Designing a nanobody against the phage protein Acb1

This site on the anti-CBASS protein Acb1, from Yersinia phage phiR1-RT, mixes aromatic rings and leucines with histidines, charged side chains and exposed backbone. A binder must cover the nonpolar surfaces while offering partners to the polar groups it shields from water. All structures and binding effects described here are computed, not measured.

Target sequence: MLTFDEAAEGLYVAAKYSELTLDAIEMLQRELKVPNPVPREKIHSTICYSRVMVPYSVASGSFEVATSGHLEVWNHGSSPLLVLVLDSDYLRCRHQYARAIGATHDFQDYTPHITLSYNVGVLKYPKEKYPIRVVLDREYKEPLKLDWADDLK

Starting nanobody: QVQLVESGGGLVQPGGSLRLSCAASGFTYGDYLDIWVRQAPGKGPEWIAYIPDYSSSQRDDSTKGRFTISRDNAKNTLYLQMTSLKPEDTALYYCARLDPSPGIKSYRGPGTQVTVSS

A model of the two together, with the target as the first chain:
Amino acid sequence: MLTFDEAAEGLYVAAKYSELTLDAIEMLQRELKVPNPVPREKIHSTICYSRVMVPYSVASGSFEVATSGHLEVWNHGSSPLLVLVLDSDYLRCRHQYARAIGATHDFQDYTPHITLSYNVGVLKYPKEKYPIRVVLDREYKEPLKLDWADDLK
Amino acid sequence: QVQLVESGGGLVQPGGSLRLSCAASGFTYGDYLDIWVRQAPGKGPEWIAYIPDYSSSQRDDSTKGRFTISRDNAKNTLYLQMTSLKPEDTALYYCARLDPSPGIKSYRGPGTQVTVSS
């Protein structure tokens, strides 16, 4: 019987942001009175979820990720997310880098964003372009392993 | 205490459809990677699909679009819609939840059996 070793190992890559960017995001969440806000320490943007491990080289440094975005609510039904969709050539290029070295992507499109709320309800929000300076602190990567697979007897 | 519990498995004829559910409880809100994994007799485990925080209806390439994963964050429930079922889909199906933060923690349920047979 095979275990979850190589079959369950993938890759997750995300961007984490500067303290000033996190301050701006928290101010936005507060201004809008966002219910169920994503906590400061969880603010991020996903670059890649891949089913296979690839030798992705993470970046670090004060790179400008975006200077604007707009708010959207995703998943209209029972658990609407509030997201800030980013006008980010940086994140699109990093996603494309991952794909070019063999990472998988289960979805047709990649939309760079920051999730502001996991369940926003029916909050009214501005629809127009939102100026915000988003600055990278670092990217990080983790292998996606199913640690409990080794507990099977 | 966190818990994942699958349901909806059973015996189905080839070509049939089945919807699996995975109820999560005790978890705080977060950006979890929610996955369906299956293990057929005599085979290794296979992760079928995952769902990111913004998408609810993406097909898994390993099933050539027959399976669709979705999540209802308000009910804290993950779903796997299976169609055009084949005998080779016979397996024990697990949901798993991973926190992709550094030092990843993972959780799974006990599984629900799907049997595709005439």

Numbering runs sequentially along each chain, not by an antibody scheme. Residues belong to the nanobody unless marked as the target's. Each trial alters the binding loops (CDR1 to CDR3) of the baseline, the best design so far.

Trial 1. What follows from changing proline 100 to tryptophan in CDR3?

Result: The substitution is predicted to be damaging. Pro100 rests against target Tyr12, whereas the variant has no reliable bound arrangement. The bulky indole may not fit here.

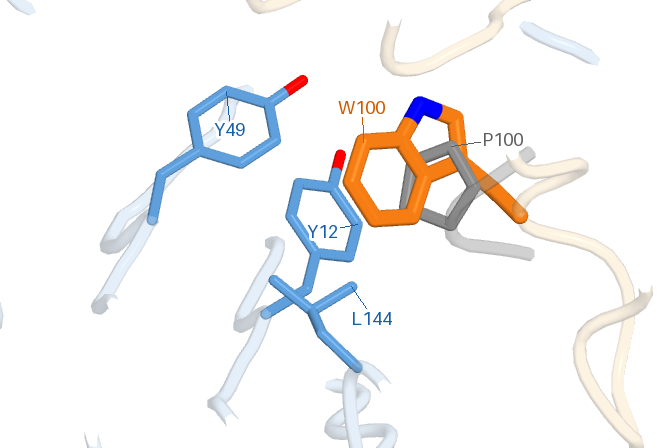
Proline 100 (gray) to tryptophan (orange), with target Tyr12, Tyr49 and Leu144 in blue. Each close-up shows one of several predicted models, with close polar atoms joined by dashes; a bond that most other predictions lack is treated as absent in the text.

Trial 2. How does CDR2 respond to tyrosine 54 to asparagine with glutamine 58 to tyrosine?

Result: The pair underperforms in silico. In the baseline, Tyr54 lies against target Trp74 and His113, and Gln58 against target Phe107. The variant cannot be placed with confidence, and neither substitution can be blamed alone.

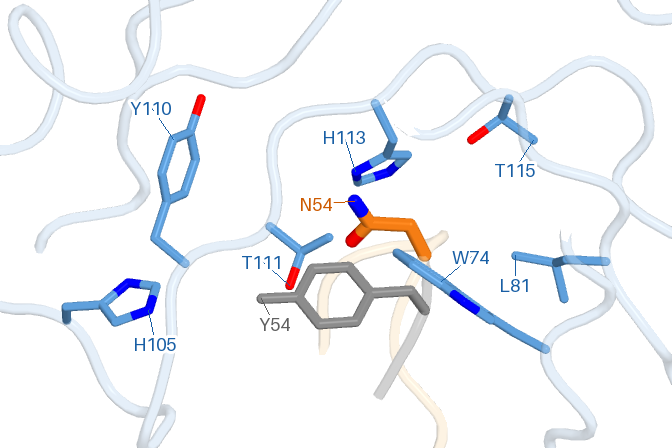
Tyrosine 54 to asparagine, near target Trp74, Leu81 and His113.

Trial 3. What about tyrosine 29 to proline in CDR1 and isoleucine 104 to valine in CDR3?

Result: The predicted effect is negative. Tyr29 originally meets target Tyr118, and Ile104 target Glu142. Both replacements are smaller, but the new complex is too uncertain to reveal a cause.

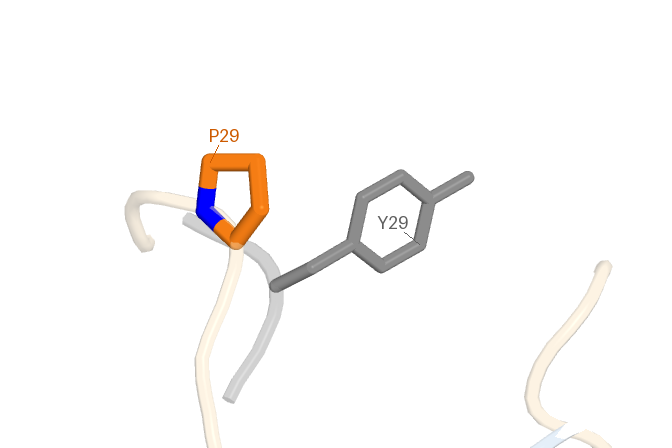
Tyrosine 29 to proline, with the old binder overlaid on the new pose and no target residue close enough to draw.

Trial 4. How do tyrosine 50 to phenylalanine and tyrosine 54 to isoleucine fare in CDR2?

Result: They are predicted to weaken binding, and no dependable pose emerges. Tyr50 hydrogen-bonds to the backbone of target Tyr49 and Asp106, which phenylalanine's side chain cannot do. Losing the ring at 54 may also matter.

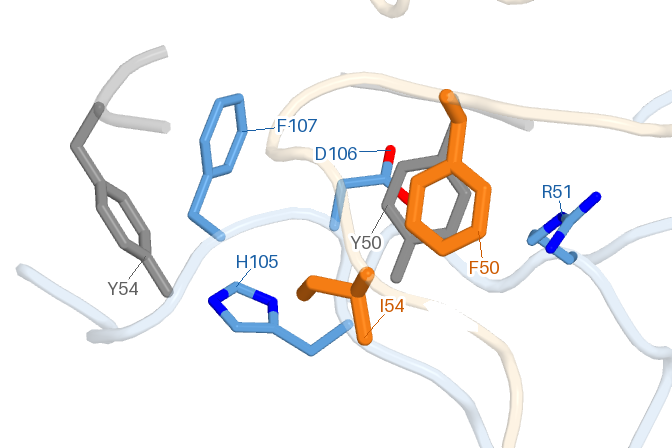
Tyrosine 50 to phenylalanine and tyrosine 54 to isoleucine, old binder overlaid on the new pose, with target Arg51, Asp106 and Phe107.

Trial 5. What comes of serine 56 to asparagine in CDR2 plus proline 102 to glutamate in CDR3?

Result: This design comes out ahead in the prediction and becomes the baseline. Ser56 has no consistent partner, while the longer Asn56 hydrogen-bonds to target Glu72 and Trp74. Glu102 keeps proline's contact with target Tyr140. Ser57 and Gln58 also gain bonds to the target backbone, so added polar pairing is a plausible explanation.

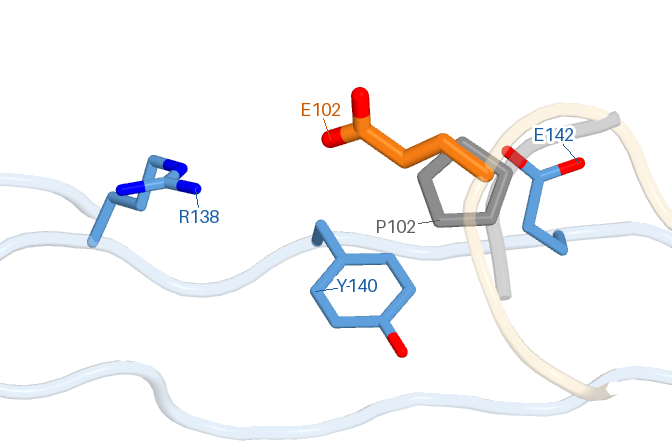
Proline 102 to glutamate, beside target Arg138, Tyr140 and Glu142.

Trial 6. What is the effect of aspartate 31 to phenylalanine in CDR1 with leucine 98 to isoleucine in CDR3?

Result: The pair is predicted to be tolerated, without gain, and is not kept. Phe31 reaches target Tyr12 but gives up aspartate's hydrogen bonds to target His44 and Tyr118. Ile98 touches target Leu146 as well as Leu144. Extra packing may simply offset lost bonds.

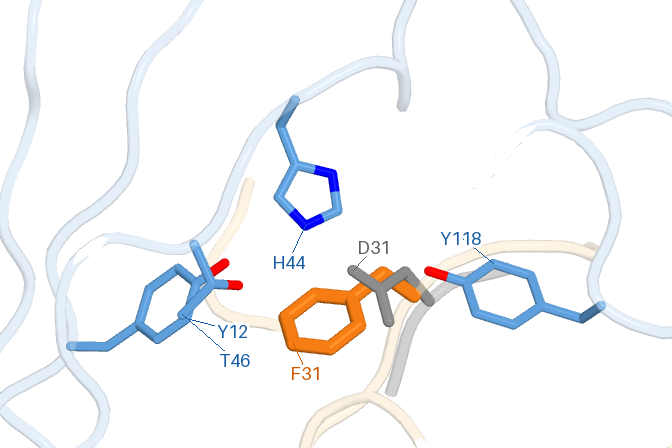
Aspartate 31 to phenylalanine, among target Tyr12, His44 and Tyr118.

Trial 7. How does serine 55 to glycine in CDR2 combine with proline 100 to leucine in CDR3?

Result: The combination is predicted to strengthen binding and is carried forward. Leu100 retains contact with target Tyr12 and a backbone bond to target Tyr140, and adds target Tyr49. Gly55 loses serine's contacts with target Trp74 and His76. Leucine may fill a space too tight for tryptophan, though its contribution is not isolated.

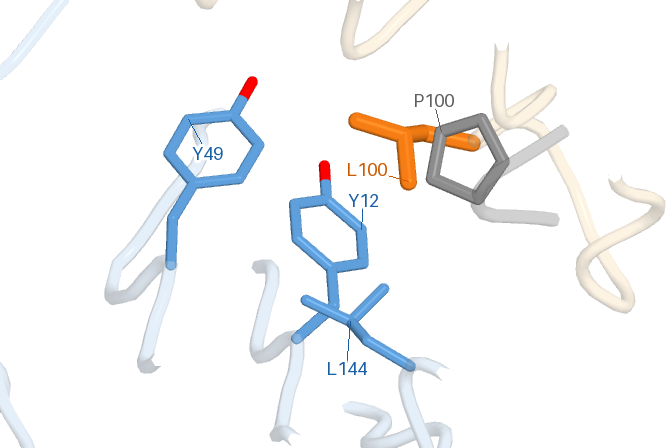
Proline 100 to leucine, with target Tyr12, Tyr49 and Leu144.

Trial 8. What happens with aspartate 53 to proline and tyrosine 54 to aspartate in CDR2, plus leucine 98 to phenylalanine in CDR3?

Result: The trio outperforms the baseline in silico and replaces it. Where Asp53 only grazes the surface, Pro53 sits against target Tyr49 and Tyr118. Asp54 trades aromatic packing for a hydrogen bond to target His113, so a ring is not essential there. Phe98 extends from target Leu144 across Lys145 and Leu146. Any of these could contribute.

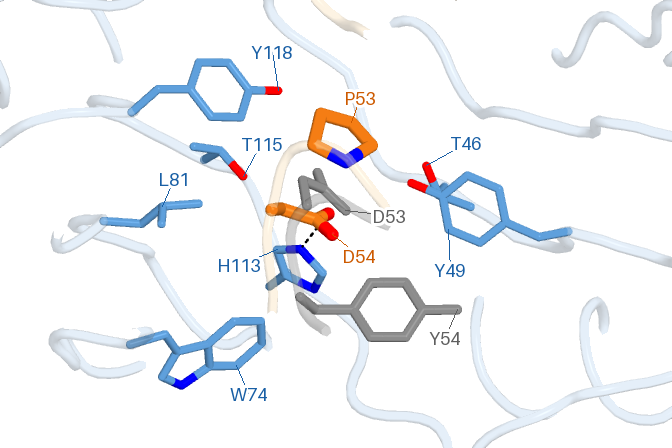
Tyrosine 54 to aspartate and aspartate 53 to proline, with target Tyr49, Trp74, His113 and Tyr118.

Trial 9. Where do tyrosine 29 to proline and proline 53 to valine lead?

Result: The predicted effect is neutral, and the baseline stays. Pro29 merely brushes target Tyr118. Val53 keeps that same partner and loses target Tyr49, while its backbone bonds to target His76. The nanobody shifts, with gains and losses that seem to cancel.

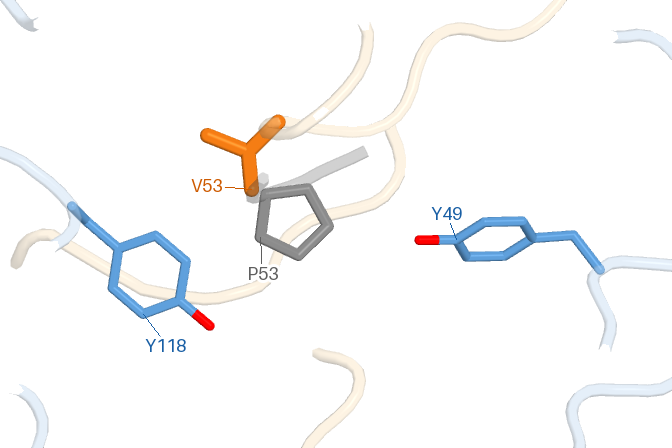
Proline 53 to valine, beside target Tyr49 and Tyr118.

Trial 10. What does proline 52 to asparagine do alone in CDR2?

Result: It is predicted to be advantageous and joins the baseline. Both residues contact target Tyr49 and Phe107, so local contacts do not explain the gain. Removing proline's backbone constraint may let the interface resettle: Tyr29 gains target Val38 and Lys42, although framework bonds to target Arg51 disappear.

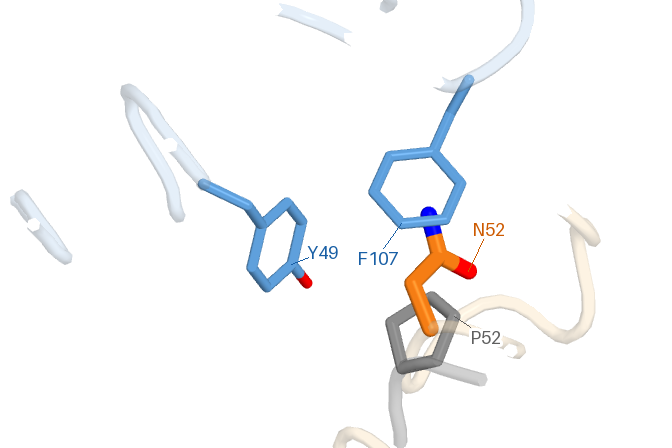
Proline 52 to asparagine, with target Tyr49 and Phe107.

Trial 11. How about tyrosine 29 to phenylalanine, with serine 106 to lysine in CDR3?

Result: The variant comes out about level in the prediction and is set aside. Lys106 forms a salt bridge with target Asp147 and leans on target Trp148. The pose shifts, and Phe29 exchanges tyrosine's partners for target Asn36 and Asn119. A new salt bridge evidently need not bring a net gain.

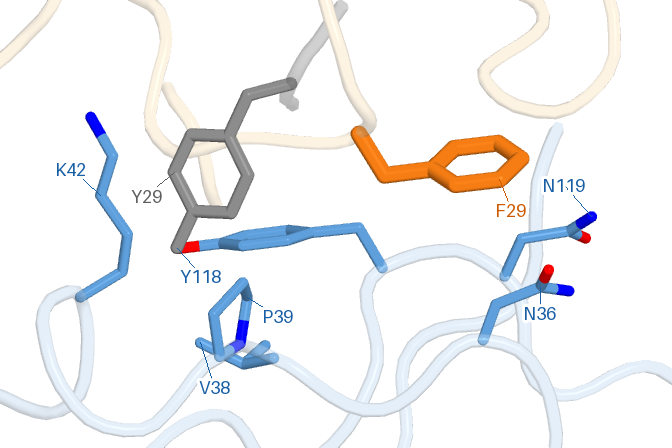
Tyrosine 29 to phenylalanine, with target Asn36, Val38, Tyr118 and Asn119.

Trial 12. What follows from tyrosine 29 to phenylalanine, asparagine 56 to glycine and phenylalanine 98 to tyrosine, one in each loop?

Result: Together they are predicted to be severely damaging. Phe29 keeps target Tyr118 but loses target Val38, Pro39 and Lys42. Gly56 forfeits a hydrogen bond to target His76. Tyr98 preserves its packing and adds a bond to the backbone of target Lys145, apparently too little to compensate.

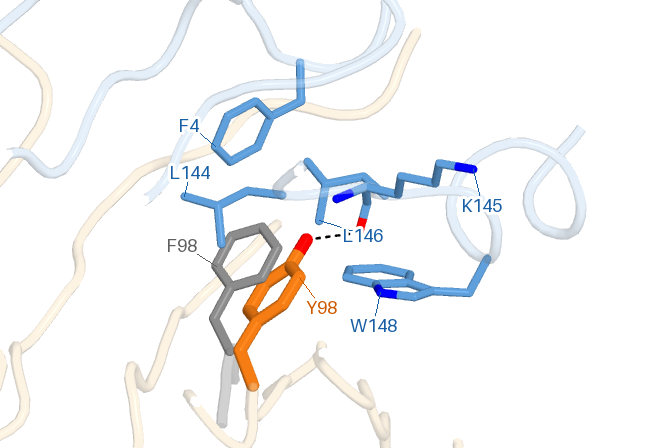
Phenylalanine 98 to tyrosine, with target Leu144, Lys145 and Leu146.

Trial 13. What if tyrosine 29 to proline and proline 53 to valine come with glycine 103 to histidine in CDR3?

Result: This set comes out behind in the prediction. In a shifted pose, Pro29 retains only target Tyr118, and Val53 moves from target Tyr49 to Leu81. His103, like glycine, hardly reaches target Glu142. Histidine need not explain the difference from trial 9, because the baseline now also carries Asn52.

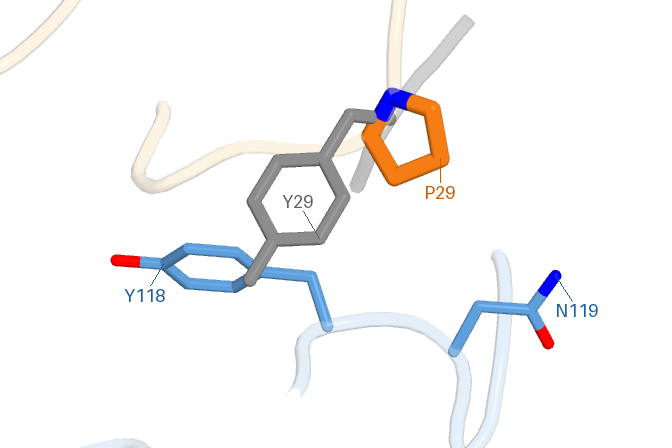
Tyrosine 29 to proline, old binder overlaid on the new pose, with target Tyr118 and Asn119.

Trial 14. How does CDR3 take phenylalanine 98 to glutamate with serine 106 to leucine?

Result: The predicted effect is strongly negative. Phe98 covers target Leu144 through Leu146, while Ser106 makes only glancing contact. A charge against those leucines is probably costly, but the variant yields no trustworthy structure, and Leu106 may share the blame.

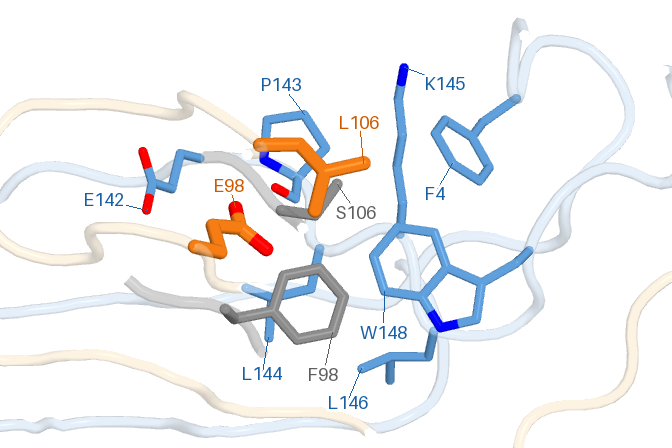
Phenylalanine 98 to glutamate and serine 106 to leucine, with target Leu144, Leu146 and Trp148.

Trial 15. What comes of asparagine 52 to tyrosine and asparagine 56 to serine in CDR2, with alanine 96 to isoleucine in CDR3?

Result: The design underperforms by a wide margin in silico. Tyr52 adds a hydrogen bond to target Asp106 and Ile96 reaches target Trp148, but Ser56 lacks asparagine's bond to target His76. The nanobody moves, and Tyr29 leaves target Val38, Pro39 and Lys42. Added bulk may buy local contacts at the expense of overall fit.

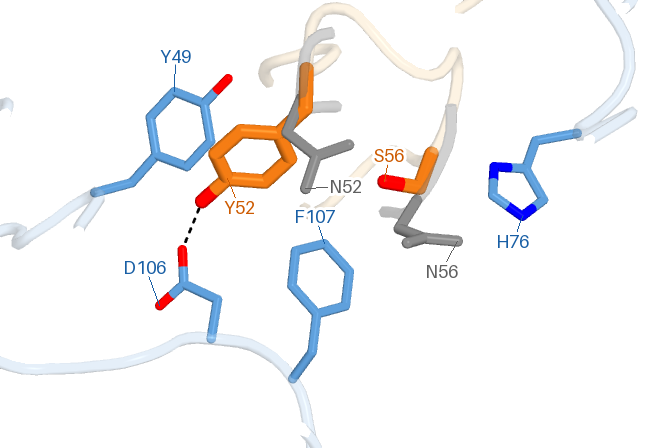
Asparagine 52 to tyrosine and asparagine 56 to serine, with target Tyr49, His76, Asp106 and Phe107.

Trial 16. What about glutamine 58 to glycine in CDR2, with serine 101 to glycine and isoleucine 104 to valine in CDR3?

Result: The predicted effect is positive, and all three are kept. Position 58 stays peripheral, Gly101 gives up target Lys42, and Val104 swaps target Tyr12 for Leu144 while retaining target Glu142. These contacts offer no clear explanation; smaller residues may ease the loops into place.

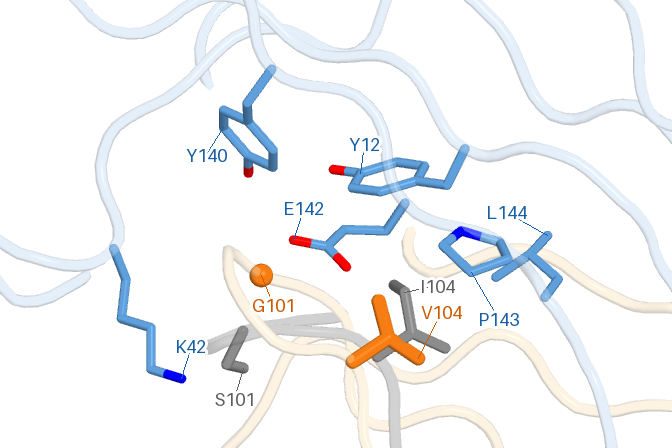
Isoleucine 104 to valine and serine 101 to glycine, with target Tyr12, Lys42, Glu142 and Leu144.

The design from trial 16 is the best overall. It far outperforms the start in silico and has a confidently modelled interface. Its new residues are Asn52, Pro53, Asp54, Gly55, Asn56, Gly58, Phe98, Leu100, Gly101, Glu102 and Val104.

Final nanobody: QVQLVESGGGLVQPGGSLRLSCAASGFTYGDYLDIWVRQAPGKGPEWIAYINPDGNSGRDDSTKGRFTISRDNAKNTLYLQMTSLKPEDTALYYCARFDLGEGVKSYRGPGTQVTVSS

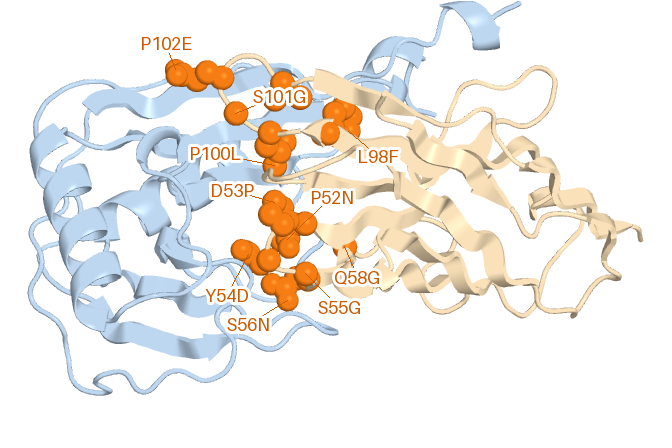
The final complex, with the target pale blue, the nanobody pale orange and the substituted side chains as orange spheres.

The predictions favor a CDR3 with nonpolar side chains of fitting size: phenylalanine at 98 over target Leu144 and Leu146, and leucine at 100 against target Tyr12 and Tyr49. Salt bridges accompany this packing in the final model, linking Glu102 to target Arg138, and framework Asp61 and Arg108 to target Arg51 and Asp151.

In the other loops, they favor Tyr29 and Asp31 at target Tyr118, Tyr50 bonding to target Asp106, and compact Asn52 and Pro53 against target Tyr49. Polar Asp54 and Asn56 face target His113 and His76, and glycine suffices at 55, 58 and 101.

The predictions disfavor tryptophan at 100. Less certainly, because these substitutions come in groups, they also disfavor glutamate or tyrosine at 98, added bulk at 52 and 96, a shorter side chain at 56, and loss of the hydroxyl at 50.